Designing a Minibinder for a Rhodobacterales Glycosyltransferase

The binder covers a largely helical surface of a family 2 glycosyltransferase from Rhodobacterales, where hydrophobic patches lie among acidic and basic side chains. All structures and binding effects described here are computed, not measured.

Target sequence: MRVTSITPMKNEGPYILEWVAHNRMIGINDMLVFSNHCSDFTDVILERLDELGLVRHMINPSVRKQNARHHIELVRYVNELPRLRRSDWVTHIDADEFIRVKVGNGRLEDLVNAVPDADAISMSLRTFGCSGIDGILPDDGLVTETFRWRKDNNKSHAPVKYLARGGFPWTKFANNSPELAEPELCRVNWVNGDGTELPSEKIATPFKRLPPNMTAFGLVDIAHYTIRSFRGFLLQKDRGSANPIKGIKPTEPDLEDTMRYWDLYNCNEVEDEISKAGNPDLRGAVAELLKDTELADLHKASVNWHRMRAQELLKNKTYANIYRTILSRHEEVFPKVVSQIDDRFA

Starting binder, 90 residues: MSEDNKFVLNKIEEIEKEYKDYPKVMKLLEELKKEVKSEGDVDLRSVAKELYPIVYELFKLGVDLSFLQDILYEVLVRSNEKKYEEEEEE

Co-folded model of the target and the binder:
């Protein structure tokens, strides 16, 4: 079973090896990863992974076009490649998204076998907060073990990603849903995260979210680690928009906009049972990747770059104010999920 | 000499000027420069791989890497042009 994934990436160096190890373990065997002007060794980590046959790394094709938006151009480019339609399954996933299959041995094959007639599976995201973690994770730290607190339930529309048959006649493999040519004439079997069929009026137009009554997590979900510590959040704001206009520098973040984002994504309402249990097999897989001395050295360099950059950002008045504000807000809203400041790194 | 060779030699000179006080870096750059001058068309993927040890040495010393990282990016972008055609032909 060939599963092709599509991922844009910028300055994710500390997180790449865990994410790649996880994707391989669940059965993603054709990872297309596109880097956007990196400063933290992300692109050279990806080049080494390409040499080892673990990913296919490319520079985002937006570099070839003036004024192109990175994400829009990426989606346009990959949809012109024969590779997606030759795959058994296609998915778009971000570097902070971890697909979790809840049947069989936790593999995508097990998910597909649980819904054998599905042409597409909409997978609902579970939003994870910072879990009160302040600093950049250590060299051996795992995102999936460290950030254990998440949103309790979805009382509003929840974002989705998908797994879709490559050979089904979609007009487009868009970021959040595949698109149908003639939805009123097309017979498609499209299910949610429980294997429940989605209504034809919902799938008739592209969508990025599902309402609460269509959102389910029983067969599959996606752990979404949007905020990877207080200091990691500063680095996220330092990267700017997920789809920046090429050649235009990001401006400093606006506090009000930043706090709206923080309040939306710093969800620490319940401790996730899967995260709490840990994953020794994933930790073993990451350790195996680190036996490659180039990857080990690059990984350590990327972690140290993020630490040094975060310390530099805290000297800037705007970022220092954001940092103090998110600390205060987190303690106000989640007083039982307290910040863990490491004095050795302060 | 090819356009790629001229591109690489110009970038080596920029790096030498910026990091002249680091003997280990200067030695690595001299070796790279020798290879670029002694062969036919340069392989940009090989150049990127040879720049990485220099980036890593400077990083271990706590030196500001922004200048060298930008040069490495320019080399990677140029070396990646071939990959787009490879994927379109598959």
């Amino acid at each position: 079973m060939r599963v092709t994934s599509i991922t844009p990436m910028k300055n994710e160096g500390p997180y790449i090896l865990e994410w790649v190890a996880h994707n391989r373990m669940i059965g993603i065997n054709d990872m297309l990863v596109f880097s956007n002007h990196c400063s933290d060794f992300t692109d050279v980590i990806l080049e080494r992974l390409d040499e080892l046959g673990l990913v296919r790394h490319m520079i985002n094709p937006s570099v070839r076009k003036q004024n192109a938006r990175h994400h829009i151009e990426l989606v346009r480019y990959v949809n012109e490649l024969p590779r997606l339609r030759r795959s058994d399954w296609v998915t778009h996933i971000d570097a902070d998204e971890f697909i979790r299959v809840k049947v069989g041995n936790g593999r995508l094959e097990d998910l597909v076998n649980a819904v054998p007639d599905a042409d597409a599976i909409s997978m609902s995201l579970r939003t994870f907060g910072c879990s009160g973690i302040d600093g950049i994770l250590p060299d051996d730290g795992l995102v999936t073990e460290t950030f254990r607190w998440r949103k309790d339930n979805n009382k509003s529309h929840a974002p989705v990603k998908y797994l879709a048959r490559g050979g089904f006649p979609w007009t487009k493999f868009a970021n959040n849903s595949p698109e149908l040519a003639e939805p009123e004439l097309c017979r498609v079997n499209w299910v949610n995260g429980d294997g429940t069929e989605l209504p034809s009026e919902k799938i008739a137009t592209p969508f990025k979210r599902l309402p609460p009554n269509m959102t389910a997590f029983g067969l599959v979900d996606i752990a979404h680690y949007t905020i990877r510590s207080f200091r990691g959040f500063l680095l996220q704001k330092d990267r700017g928009s997920a789809n920046p206009i090429k050649g235009i520098k990001p401006t400093e973040p606006d506090l009000e906009d930043t706090m709206r984002y923080w309040d939306l994504y710093n969800c620490n309402e319940v401790e996730d049972e899967i995260s709490k249990a840990g994953n020794p097999d994933l930790r073993g897989a990451v350790a195996e990747l680190l036996k490659d001395t180039e990857l080990a050295d690059l990984h350590k360099a990327s972690v140290n770059w993020h630490r040094m950059r975060a310390q530099e950002l805290l000297k800037n008045k705007t970022y220092a104010n954001i940092y103090r504000t998110i600390l205060s807000r987190h303690e106000e809203v989640f007083p039982k999920v307290v910040s863990q400041i490491d004095d050795r790194f302060a | 000499m090819s356009e790629d060779n001229k591109f690489v030699l110009n970038k080596i000179e920029e790096i030498e000027k910026e990091y002249k006080d680091y003997p280990k870096v200067m030695k690595l750059l001299e070796e790279l420069k020798k290879e670029v001058k002694s062969e036919g068309d340069v392989d940009l993927r090989s150049v990127a791989k040879e720049l990485y040890p220099i980036v890593y040495e400077l990083f271990k010393l706590g030196v500001d890497l922004s200048f060298l990282q930008d040069i490495l990016y320019e080399v990677l972008v140029r070396s990646n042009e071939k990959k787009y055609e490879e994927e379109e032909e598959e």

The binder's helix 3 lies against target F41, E51 and the helix around A301. Its helix 4 runs from target H37 past I59 toward R83. Each candidate makes substitutions in the best design so far and is compared with it.

1. The first candidate carries E87Q. In helix 4, E87 forms salt bridges with target R56 and R83 and rests against M58 and L81. The substitution is predicted to impair binding and is dropped. Glutamine still touches target R56 and M58 but forms neither bridge. Since the two side chains are similar in size, the missing charge is the likely cause.

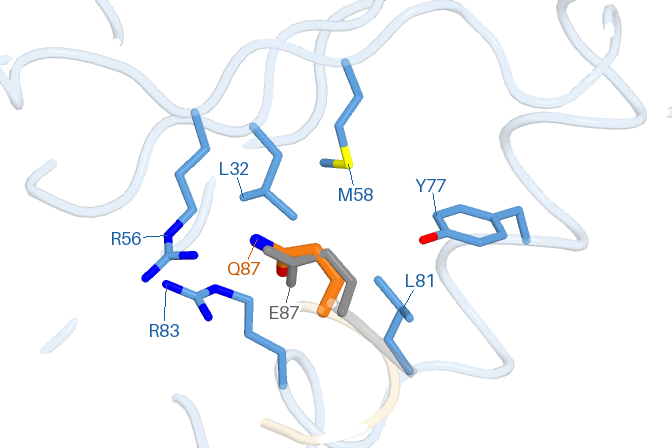
E87Q near target R56, M58 and R83, with the old side chain gray, the new one orange and target residues blue. These views use one predicted model apiece and draw its polar contacts as dashes; a bond that most other predictions lack is treated as absent in the text.

2. V55I changes a helix 3 residue lying against target F41, and Q69N shortens a helix 4 residue that hydrogen-bonds to the backbone of target S39. Predicted affinity is about the same, and neither is kept. Isoleucine still meets F41, while asparagine touches S39 without the hydrogen bond, suggesting that this bond is dispensable.

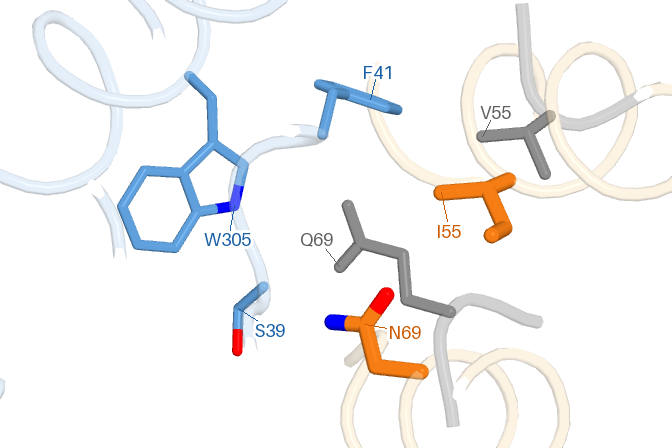
V55I and Q69N with target S39, F41 and W305.

3. K49I and F59L both alter helix 3, where K49 pairs with target E51 and F59 contacts target N304, W305 and M308. The calculation strongly disfavors the pair, which is discarded. No reliable binding arrangement emerges, so there are no new contacts to examine. Losing the charge, the aromatic ring or both could be responsible.

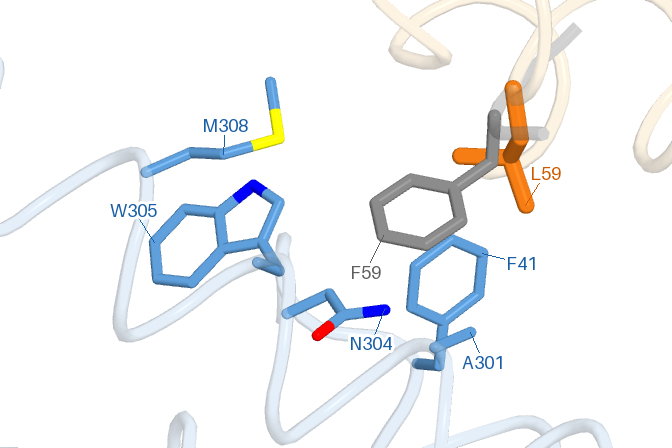
F59L overlaid on the earlier design's pose, with target F41, N304, W305 and M308.

4. In helix 4, D70E lengthens a residue that only grazes target H37, and E81G replaces a salt-bridge partner of target R64. A large predicted loss rules the candidate out. Again the model cannot place the binder with confidence. Glycine tends to destabilize helices, a plausible explanation, although its effect cannot be separated from that of D70E.

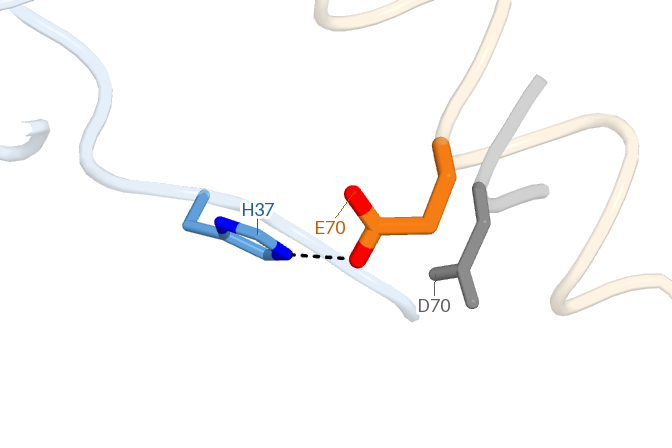
D70E beside target H37.

5. This candidate combines Y52R and E90R. Y52, in helix 3, leans on target L298, and the terminal E90 makes a backbone hydrogen bond to target R86. The pair is predicted to improve binding and becomes the best design so far. Binder R52 touches target V44 and bridges E51 and E294, while binder K49 gives up its bridge to E51. Both new arginines approach like charges, position 52 near target R48 and position 90 near target R83. The new bridges probably outweigh these costs, though neither substitution is tested alone.

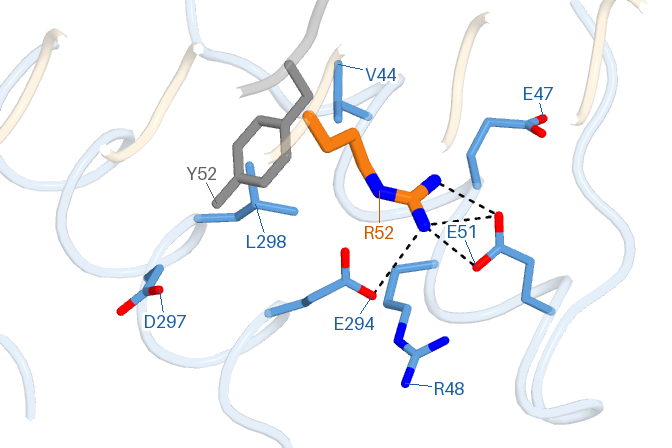
Y52R among target V44, R48, E51, E294 and L298.

6. R52Y restores tyrosine where arginine bridges target E51 and E294. It comes with N80I in helix 4, where asparagine contacts target M58 and I59 and hydrogen-bonds to the I59 backbone. Predicted affinity is much lower, and both are rejected. The binder shifts, with tyrosine against target F41, V44 and L298, and isoleucine against E47 and H57 through I59. These nonpolar contacts apparently fail to compensate for the lost bridges and hydrogen bond.

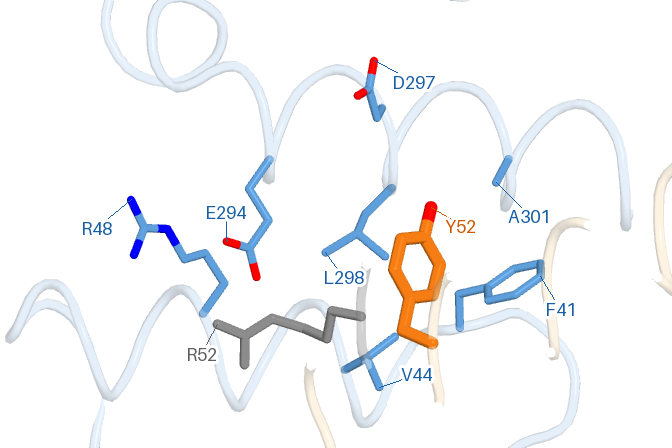
R52Y with target F41, V44, E294 and L298.

7. N80S shortens the residue bonded to the backbone of target I59, and E88K reverses the charge of a helix 4 residue paired with target R64. The calculation favors this candidate, and both substitutions are carried forward. Serine preserves the backbone hydrogen bond. Lysine, though near the positive R64, lies against target Y77 and forms a salt bridge with target E80. The gain may reflect this new pairing, a better fit of the small serine, or both.

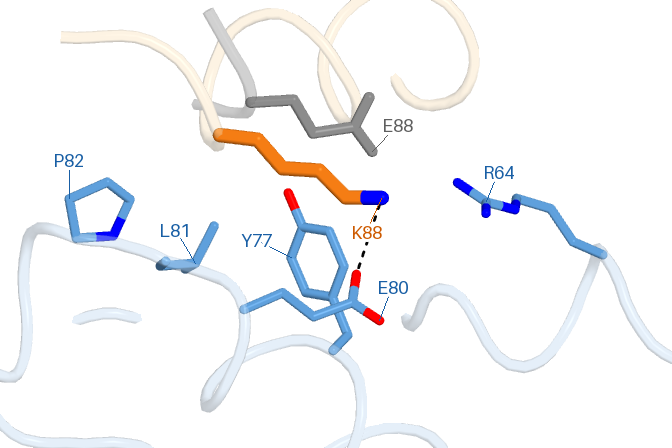
E88K with target R64, Y77 and E80.

8. S66R and Q69V fall in helix 4. S66 has no lasting contact, whereas Q69 now touches target S39 and F41 and hydrogen-bonds to D43 and the C38 backbone. The pair is predicted to impair binding severely and is set aside. Arginine finds no steady partner, and valine only brushes C38. Given the earlier tolerance of asparagine, the trouble may be a branched, nonpolar side chain at this polar site, though S66R could contribute.

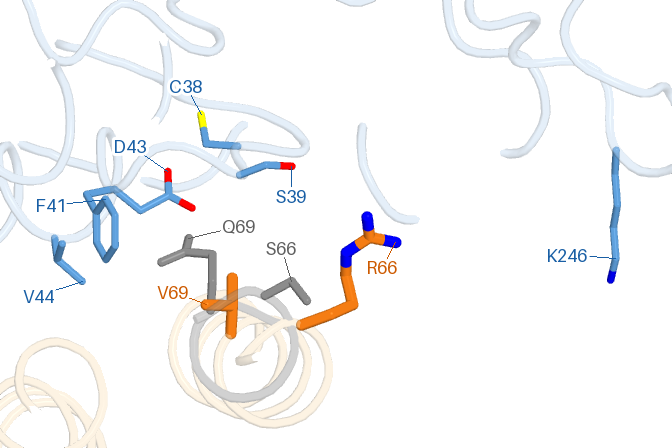
S66R and Q69V with target C38, S39, F41 and D43.

9. F59H changes the helix 3 ring that now sits against target K300, A301 and N304. The calculation is essentially indifferent, so phenylalanine stays. Histidine retains the A301 and N304 contacts, suggesting that a smaller, more polar ring can serve here.

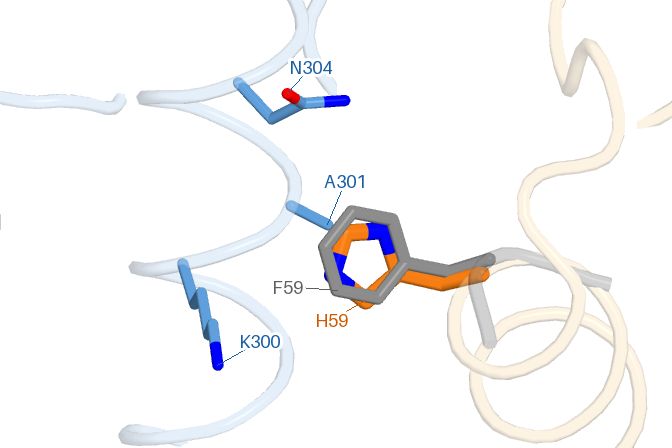
F59H beside target K300, A301 and N304.

10. Next come R45Q and Y84Q. R45, in helix 3, bridges target E47 and D50 and bonds to the H57 backbone. Y84, in helix 4, lies among target M58, P61, R64 and Y77 and bonds to the I59 and N60 backbone. Predicted binding hardly changes, and neither is adopted. Binder Q45 scarcely reaches the acids, but Q84 keeps M58, P61, Y77 and the bond to I59, which may be enough.

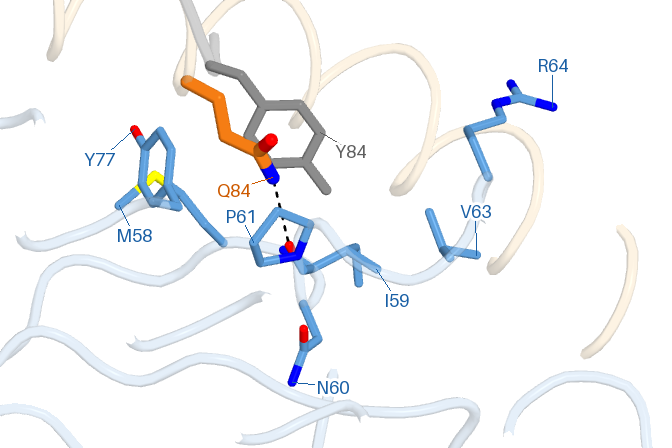
Y84Q with target M58, I59, P61, R64 and Y77.

11. Y56R replaces a helix 3 residue touching target D297, and Y73F removes the hydroxyl from a helix 4 ring against target H37 and I59. There is no clear predicted gain or loss, so both tyrosines remain. The new arginine bridges D297, and phenylalanine adds target V63 to its contacts. The hydroxyl appears unnecessary, and an extra salt bridge need not bring a net benefit.

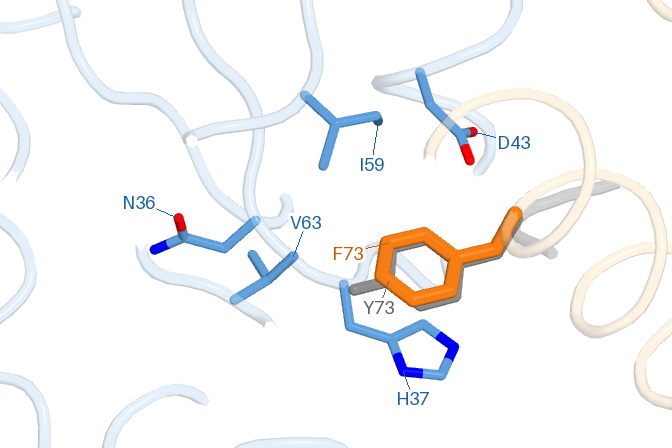
Y73F with target H37, I59 and V63.

12. F59Y adds a hydroxyl to the ring beside target K300, A301 and N304. Predicted affinity is higher, and this becomes the best design so far. Tyrosine keeps A301 and reaches target F41 in place of the other two. Aromatic packing may help, but phenylalanine also reaches F41 in candidate 10 without a gain, so the contacts explain the result only partly.

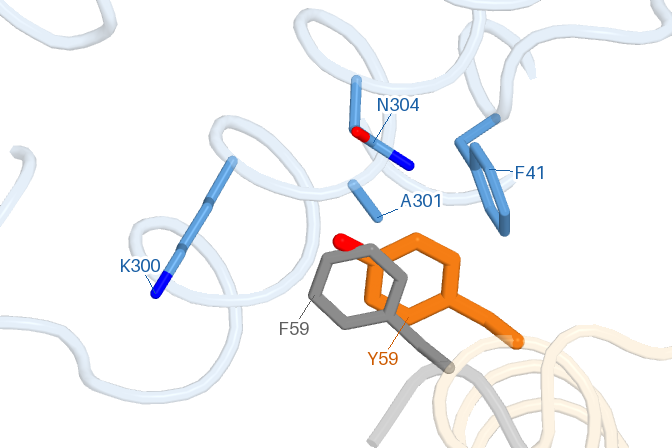
F59Y with target F41, K300, A301 and N304.

13. A48I enlarges a helix 3 residue with no steady partner, and E81F replaces one that now only skims target R64. Predicted affinity stays level, and the pair is not retained. Isoleucine reaches target E47, and phenylalanine meets V63 and R64. Hydrophobic bulk probably earns little beside such charged neighbors.

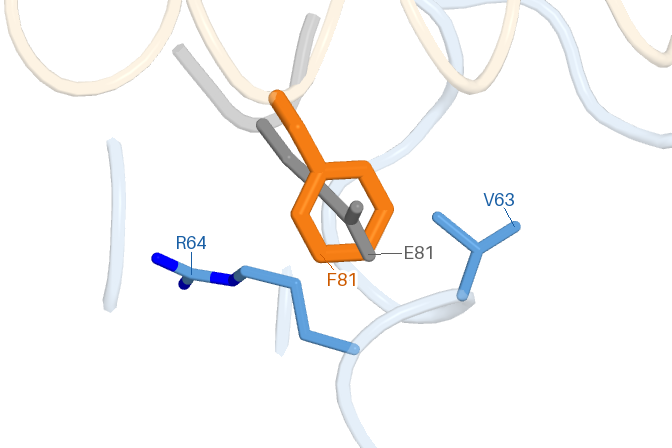
E81F beside target V63 and R64.

14. L76I alters a helix 4 residue nestled against target D43, E47 and I59. The result is a large predicted loss, and leucine stays. Isoleucine keeps all three partners and adds target V44, so its contacts do not explain the drop. Branching next to the backbone may strain the helix or disturb the fit, consistent with binder R45 losing its bond to target H57.

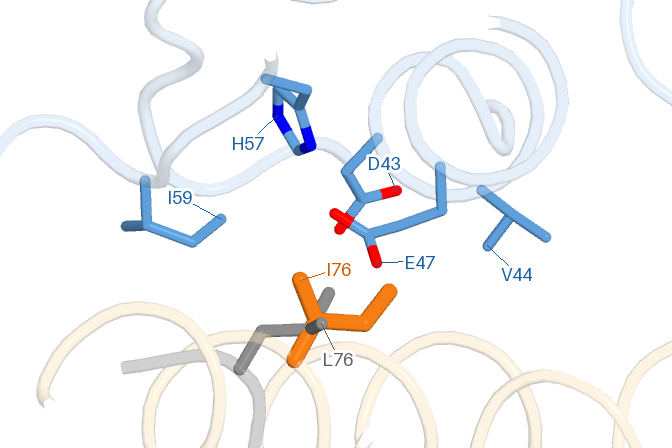
L76I among target D43, V44, E47 and I59.

15. Y59N removes the ring against target F41 and A301, and Y84P replaces the tyrosine among target M58, P61, R64 and Y77. The calculation disfavors the pair, and it is dropped. The binder shifts, and asparagine keeps A301 and bonds to target N304, while proline has no stable contact. Proline probably distorts helix 4, although losing the ring at position 59 may also matter.

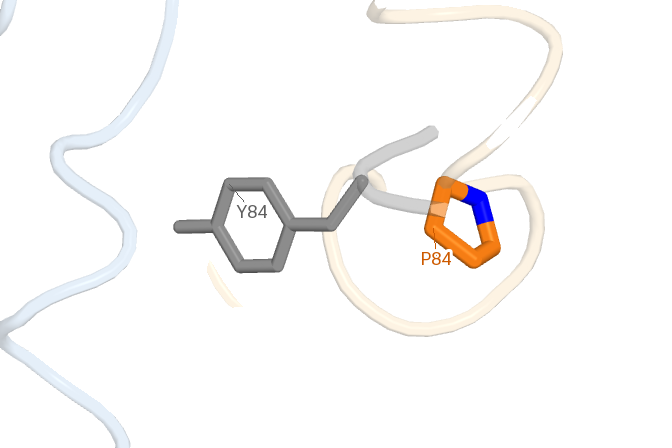
Y84P, with the earlier binder overlaid on the new pose and no target residue near enough to draw.

The best design overall is candidate 12, carrying Y52R, F59Y, N80S, E88K and E90R. Its interface is modelled with confidence, and its predicted binding is far better than that of the starting design.

Final binder: MSEDNKFVLNKIEEIEKEYKDYPKVMKLLEELKKEVKSEGDVDLRSVAKELRPIVYELYKLGVDLSFLQDILYEVLVRSSEKKYEEEKER

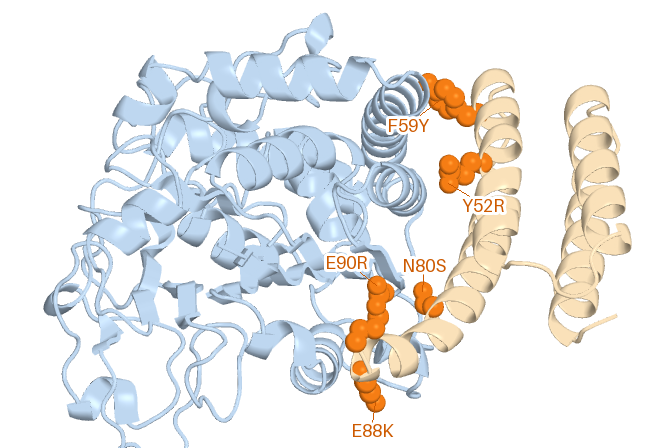
The final complex, with the target pale blue, the binder pale orange and side chains that differ from the start as orange spheres.

For this target, the predictions most clearly favor an acid at binder position 87, facing target R56 and R83, leucine at 76 against target I59, and tyrosine at 59 beside target F41 and A301. Paired substitutions also support arginine at 52 between target E51 and E294, a small hydrogen-bonding residue at 80 for the I59 backbone, and lysine at 88 near target E80. Position 69 appears to suit a polar amide, position 73 accepts either aromatic ring tried, and position 84 tolerates glutamine in place of tyrosine.

The predictions argue against neutralizing position 87 or putting isoleucine at 76. With less certainty, they also disfavor branched hydrophobic residues at 69 and 80, and glycine or proline within helix 4.